# Fv notebook: VH and VL changes against an EthD domain-containing protein

## Sequences

The target was an EthD domain-containing protein from Gammaproteobacteria; the sequence may be a single domain of it.

Target: MMKLICIVKRLPELSYEEFLDHWCYQHADLIKKYADVLGINRYVQSQSIESREIQSQMTSLRNMTDFDFDGIAELWYPSLEIHLNSRNTLEGAQALEEIIADEKRFIDLSRSRMWYSCEYTVL

The binder was an antibody Fv, a VH paired with a VL.

Starting design: VH: QVQLVQSGAEVKKPGASVKVSCKASGYTFTDYTINWVRQATGQGLEWMGGMYPRERVAGYAQKFQGRVTMTTNTAISTAYMELSSLRSEDTAVYYCVRTSNEYEDGELLRLFEPWGQGTLVTVSS VL: QSVLTQPPSASGTPGQRVTISCSGSSSLMGFFGISWYQQLPGTAPKLLIYSDNKRASGVPDRFSGSKSGTSASLAIGGLQSEDEADYYCAAVPRVGSLLFVFGGGTRLTVL

Residues are numbered sequentially along each chain shown, not by an antibody scheme. Structures and binding effects alike were computed: each mutant's interface was modelled and its binding predicted from that model, with nothing measured. Each mutant was compared with the parent, the best design so far.

## The site

The target surface was mostly helical. L80, E81, L84, N85, R87 and N88 lay before T89, a loop residue; L90, A93, Q94, L96, E97 and I100 came after it. It mixed greasy patches (L80, L84, L90, A93) with polar and charged side chains.

In the starting model, VH used CDR-H2. Y52 touched L84 and hydrogen-bonded N88, E55 lay against L80 and L84, V57 met E81 and L84, and the backbone of A58 hydrogen-bonded N85. VL covered the rest. In CDR-L1, F32 sat on L90, A93 and Q94, and F31 on E97 and E98. CDR-L3 ran from P93 to L99 across A93, L96, E97, R87, N88, T89 and L90.

## VL G33→S, V92→T and L98→N

This mutant combined G33→S in CDR-L1 with V92→T and L98→N in CDR-L3. The modelled interaction got weaker, and the parent stayed. Neither 33 nor 92 had a steady target contact before or after. At 98, the backbone hydrogen bond to the target's N88 survived, but the side-chain contact with N88 went. Swapping a greasy leucine for a smaller, polar asparagine may have cost that contact, though the changes were not separated.

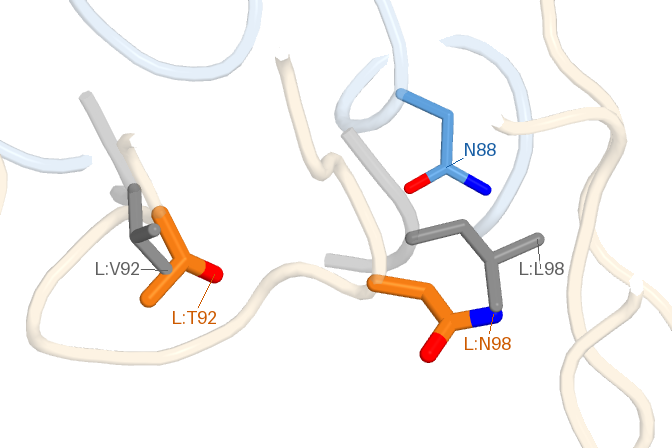
VL L98→N and V92→T near the target's N88, with the old side chains gray, the new ones orange and the target blue. The close-ups each come from a single predicted structure, whose polar contacts are dashed; the discussion ignores those that don't recur across predictions.

## VL S27→K, F32→V and P93→V

S27→K and F32→V in CDR-L1 were joined by P93→V in CDR-L3. The mutant came out behind in the prediction and was not carried forward. K27 touched Q94 where S27 had hydrogen-bonded it, and V93 still met A93. V32, however, lost all of F32's contacts with L90, A93 and Q94. Valine is much smaller than phenylalanine and probably could not fill the same space. E55 in VH also lost its contacts with L80 and L84.

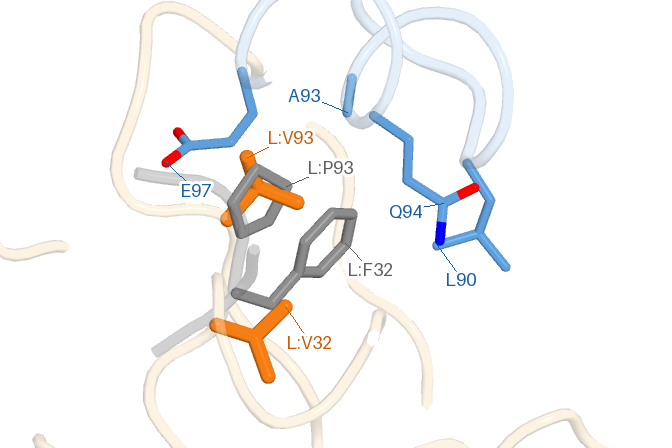
VL F32→V and P93→V, drawn with target residues L90, A93, Q94 and E97.

## VL S27→G, F31→L and V95→I

Here S27→G and F31→L changed CDR-L1, and V95→I changed CDR-L3. The predicted effect was about neutral, so the parent stayed. G27 lost the hydrogen bond to Q94, while L31 kept E97 and exchanged E98 for Q94. I95, slightly larger than valine, reached R87 and A93 as well as L96 and E97. R94 lost its side-chain contact with E97. The gains and losses may have offset each other.

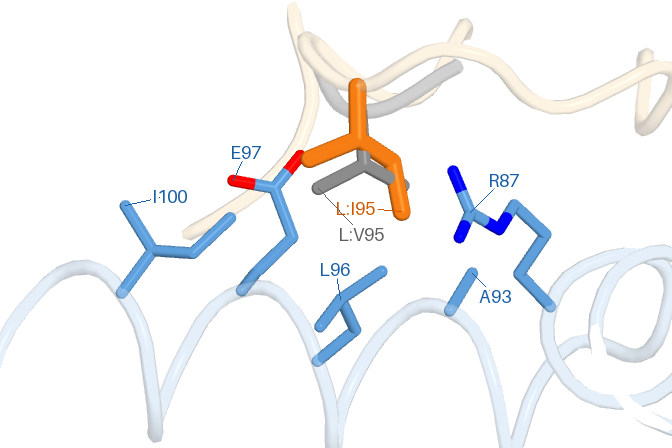
VL V95→I, drawn with target residues R87, A93, L96, E97 and I100.

## VH Y52→I and A58→T, VL F31→L

Y52→I and A58→T altered CDR-H2, and F31→L altered CDR-L1. This mutant was predicted to weaken binding, so the parent was kept. T58 preserved the backbone hydrogen bond to N85, and L31 touched Q94 and E97. I52 had no steady contact, whereas Y52 had reached both L84 and N88. Isoleucine has neither the ring nor the hydroxyl of tyrosine, a likely part of the loss. Nearby, E55 left L80 and L84, and V57 left E81.

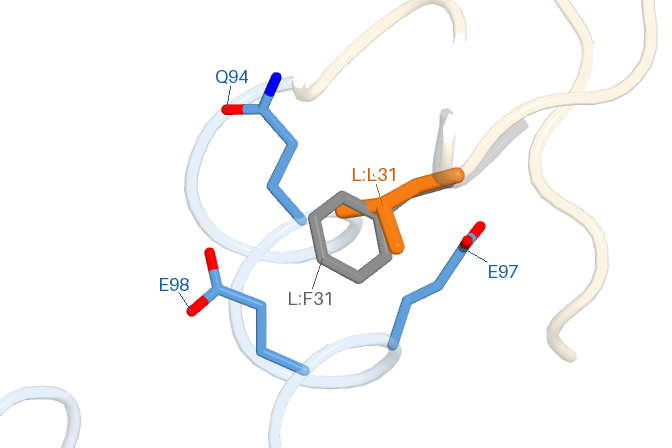
VL F31→L, drawn with target residues Q94, E97 and E98.

## VH V57→M, VL R94→D and V95→I

V57→M in CDR-H2 was combined with R94→D and V95→I in CDR-L3. The modelled interaction got much weaker, and the parent stayed. The model gave no reliable placement, so the new contacts cannot be read. In the parent, R94 lay against E97 and its backbone hydrogen-bonded that residue. An aspartate there would bring negative charge towards a glutamate, a plausible source of repulsion, but the share of each change is unknown.

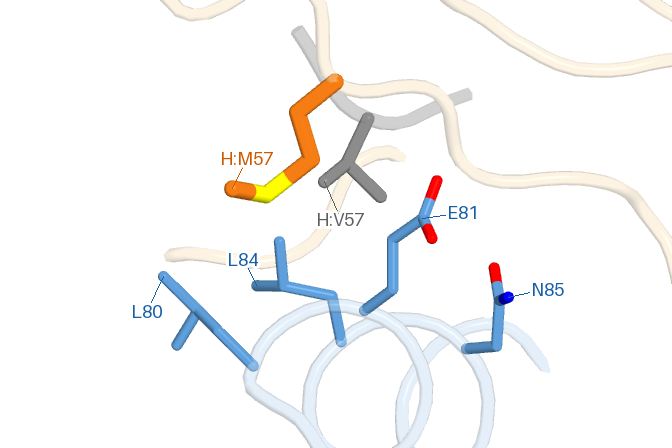
VH V57→M, drawn with target residues L80, E81, L84 and N85.

## VH V57→L, VL P93→L and V95→Y

V57→L in CDR-H2 came with P93→L and V95→Y in CDR-L3. It fell far behind in the prediction and was dropped. Again the interface was not modelled dependably. The parent's side chains had met E81 and L84 (V57), A93 (P93), and L96 and E97 (V95). All three replacements changed side-chain shape at contact points, and the tyrosine was much bulkier than valine; poor fit is possible, but the contacts cannot confirm it.

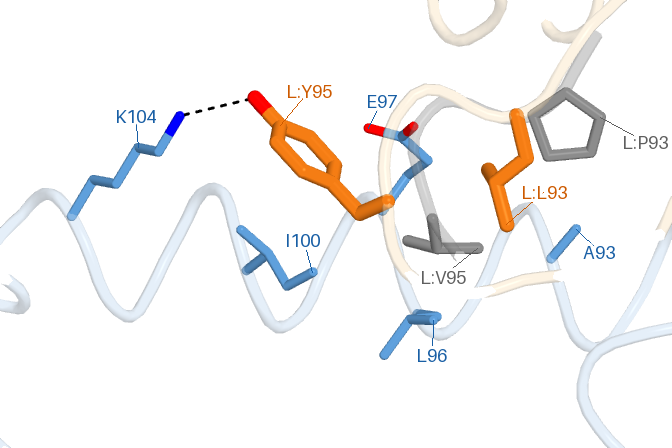
VL V95→Y and P93→L, drawn with target residues A93, L96, E97, I100 and K104.

## VL F32→K and G96→P

F32→K changed CDR-L1 and G96→P changed CDR-L3. Predicted binding dropped sharply, leaving the parent in place. F32 had covered L90, A93 and Q94, and G96 had made a backbone hydrogen bond to R87; neither could be traced with confidence in the mutant. Putting a charged lysine in place of an aromatic ring beside L90 and A93 is a likely problem, though this mutant alone cannot clear G96→P.

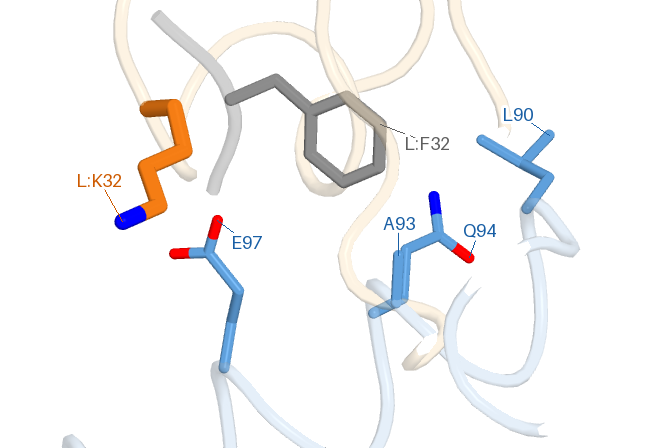
VL F32→K laid onto the earlier design's pose, drawn with target residues L90, A93, Q94 and E97.

## VH R54→K and V57→I, VL F31→A

R54→K and V57→I in CDR-H2 were paired with F31→A in CDR-L1. The modelled interaction got stronger, and this mutant became the parent. I57 kept E81 and L84 and added L80; its extra carbon probably suited that greasy patch. A31 still met E97, but not E98. Position 54 had no steady contact either way. The improvement came despite losses elsewhere, including the Y52 hydrogen bond to N88, so its source is only partly visible.

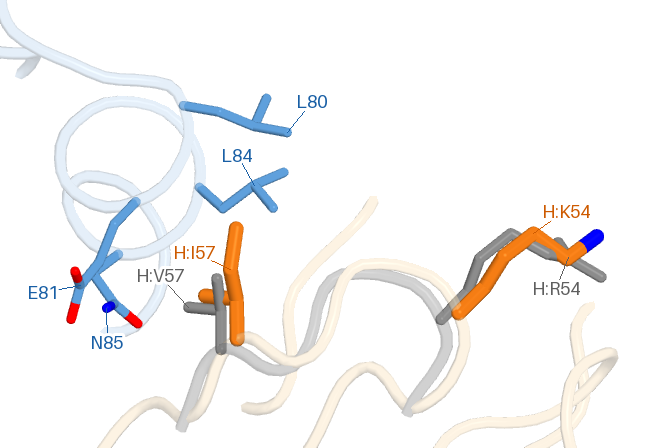
VH V57→I and R54→K, drawn with target residues L80, E81, L84 and N85.

## VH Y52→W, A58→P and F112→D

Y52→W and A58→P fell in CDR-H2, F112→D in CDR-H3. The mutant came out ahead in the prediction and replaced the parent. W52 held L84 and also reached R87, which fits its larger aromatic surface. P58 kept the backbone hydrogen bond to N85. Position 112 had no steady target contact before or after, so any contribution from the aspartate is unexplained.

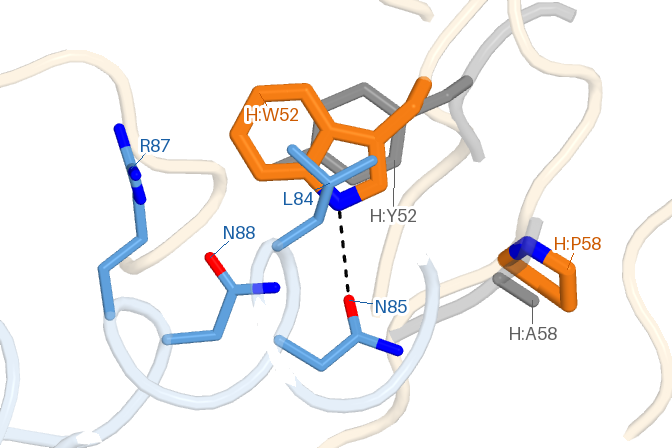
VH Y52→W and A58→P, drawn with target residues L84, N85, R87 and N88.

## VH I57→V, VL L98→Y and L99→P

I57→V returned CDR-H2 to its starting residue, while L98→Y and L99→P altered CDR-L3. Binding was predicted to be far weaker, and the parent stayed. I57 had touched L80 and E81, L98 had met N88 through side chain and backbone, and L99 had lain on N88 and T89. None of these could be placed reliably in the mutant. Proline's rigid ring may have disturbed the loop, but the changes were not isolated.

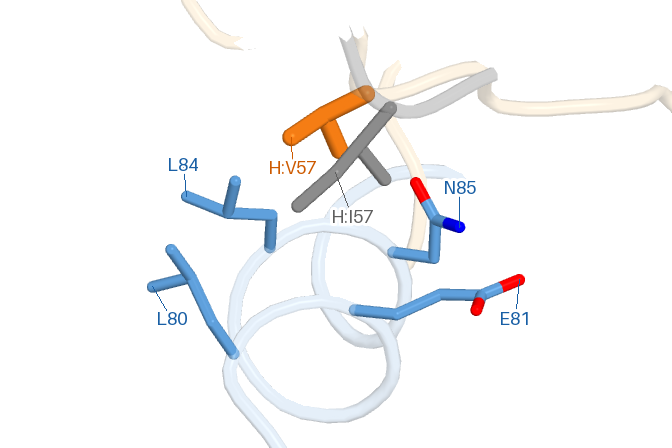
VH I57→V laid onto the earlier design's pose, drawn with target residues L80, E81, L84 and N85.

## VH L111→D and VL G96→P

L111→D changed CDR-H3, and G96→P returned in CDR-L3, this time without F32→K. The predicted effect was positive, and this mutant became the parent. P96 kept the backbone hydrogen bond to R87, and neighbouring V95 gained A93. Proline may have helped by stiffening the loop. D111, like L111, had no steady target contact, so its role is unclear.

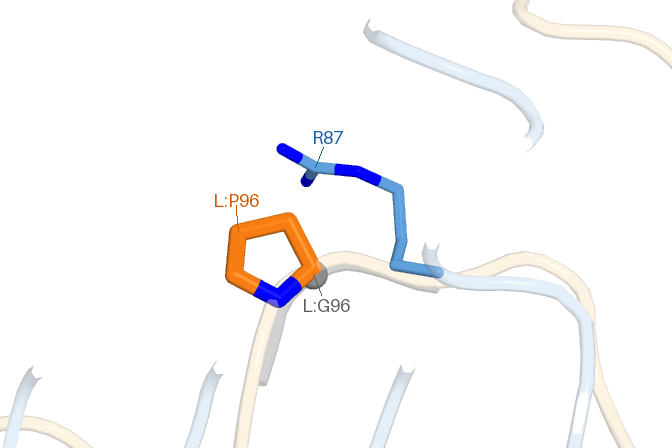
VL G96→P, drawn with the target's R87.

## VL S97→R and L98→Q

Both changes, S97→R and L98→Q, were in CDR-L3. The modelled interaction became much weaker, so the parent was retained. S97 had hydrogen-bonded N88 and the backbone of R87, and L98 had met N88; the mutant's own contacts could not be modelled with confidence. Bringing a bulky, positive arginine up to the target's R87 probably caused repulsion, although L98→Q may have added to the damage.

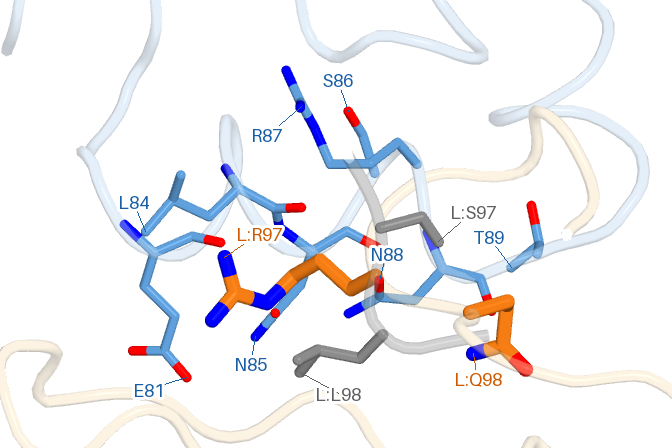
VL S97→R and L98→Q laid onto the earlier design's pose, drawn with target residues E81, L84, N85, S86, R87, N88 and T89.

## VH W52→F and P58→T, VL P96→F

W52→F and P58→T changed CDR-H2, and P96→F changed CDR-L3. The prediction was strongly negative, and the parent stayed. T58 and F96 both kept their backbone hydrogen bonds, to N85 and R87. F52 still touched L84 but lost R87 and the hydrogen bond to N85. Phenylalanine is smaller than tryptophan, and its side chain cannot hydrogen-bond, which may explain part of the drop.

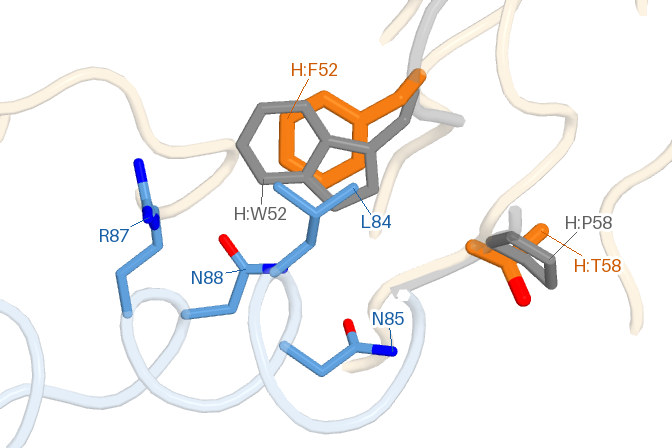
VH W52→F and P58→T, drawn with target residues L84, N85, R87 and N88.

## VH E55→Y and P58→L, VL L28→T

E55→Y and P58→L altered CDR-H2; L28→T altered CDR-L1. Predicted binding was far weaker, and the parent stayed. T28 gained a hydrogen bond to Q94, I57 gained L84, and L58 kept its backbone bond to N85. Against that, Y55 lost L80 and L84, and W52 lost L84, R87 and N85. The larger tyrosine may have disturbed its neighbours, but P58→L could have done so too.

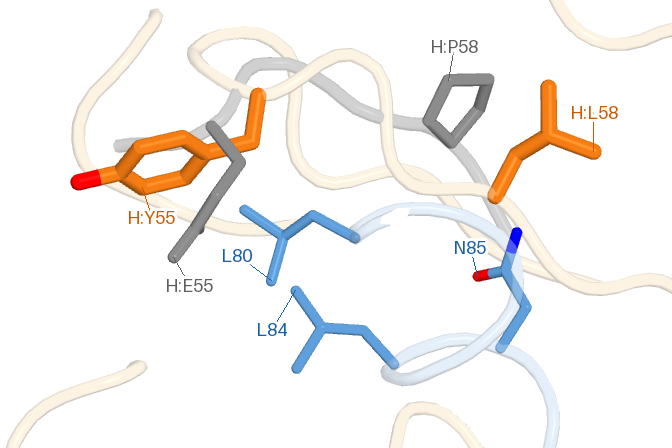
VH P58→L and E55→Y, drawn with target residues L80, L84 and N85.

## VH P58→A, VL A31→F and P96→G

P58→A, A31→F and P96→G restored the starting residues in CDR-H2, CDR-L1 and CDR-L3. The mutant was predicted to bind less well, and the parent held. A58 and G96 kept their backbone hydrogen bonds, and F31 met E97 and E98 instead of Q94 and E97. R94 and V95 gained backbone hydrogen bonds to E97, but W52 lost R87 and N85, and E55 lost L84. Those losses may have outweighed the gains; no single reversal can be blamed.

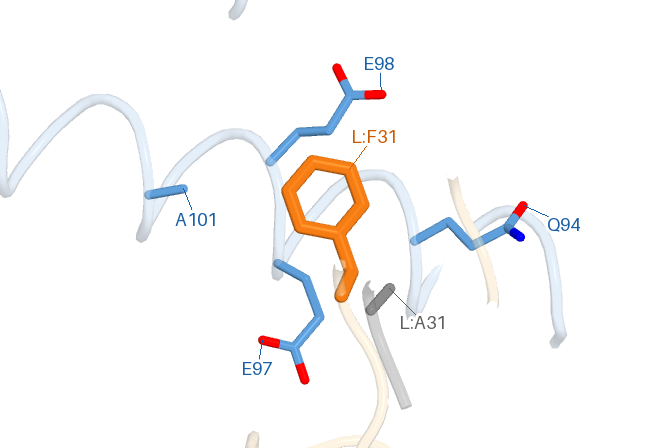
VL A31→F, drawn with target residues Q94, E97, E98 and A101.

## The final design

The overall best was the last parent, the mutant that brought in VH L111→D and VL G96→P. It also carried VH Y52→W, R54→K, V57→I, A58→P and F112→D, and VL F31→A. Its binding was predicted to be far stronger than the starting design's, with a confidently modelled interface.

Final design: VH: QVQLVQSGAEVKKPGASVKVSCKASGYTFTDYTINWVRQATGQGLEWMGGMWPKERIPGYAQKFQGRVTMTTNTAISTAYMELSSLRSEDTAVYYCVRTSNEYEDGELLRDDEPWGQGTLVTVSS VL: QSVLTQPPSASGTPGQRVTISCSGSSSLMGAFGISWYQQLPGTAPKLLIYSDNKRASGVPDRFSGSKSGTSASLAIGGLQSEDEADYYCAAVPRVPSLLFVFGGGTRLTVL

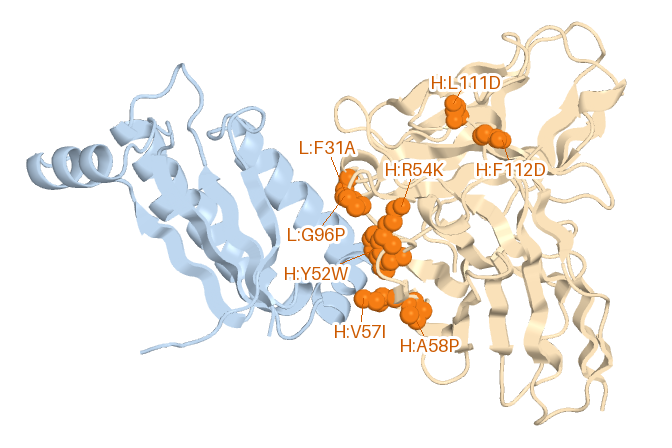
The whole final complex, with the target pale blue, the binder pale orange and the side chains that differ from the start shown as orange spheres.

## What this target wants from a binder

The predictions favor a large aromatic at VH 52, best as tryptophan, over L84, R87 and N85; isoleucine and phenylalanine there were both in weaker mutants. At VH 57, beside L80 and E81, they favor isoleucine, while methionine, leucine and a return to valine all appeared in losing combinations. Glutamate at VH 55 is worth keeping against L80 and L84. Proline at VH 58 looks favorable, but every residue tried there kept the N85 hydrogen bond, so that bond does not explain the preference.

In VL, phenylalanine at 32 suits the greasy L90 and A93; valine and lysine there both accompanied losses. Small alanine at 31 seems sufficient beside Q94 and E97. Serine at 97 and leucine at 98 serve R87 and N88, and no replacement at either did better. Proline at 96 is favored, with doubt, since it failed alongside F32→K. Valine at 95 is adequate, as isoleucine brought no clear gain.

The things to avoid are added positive charge near R87, negative charge near E97, and polar or undersized side chains over L90 and A93. Most changes came in groups, so these are leanings rather than isolated effects, and the benefit of the CDR-H3 aspartates remains unexplained.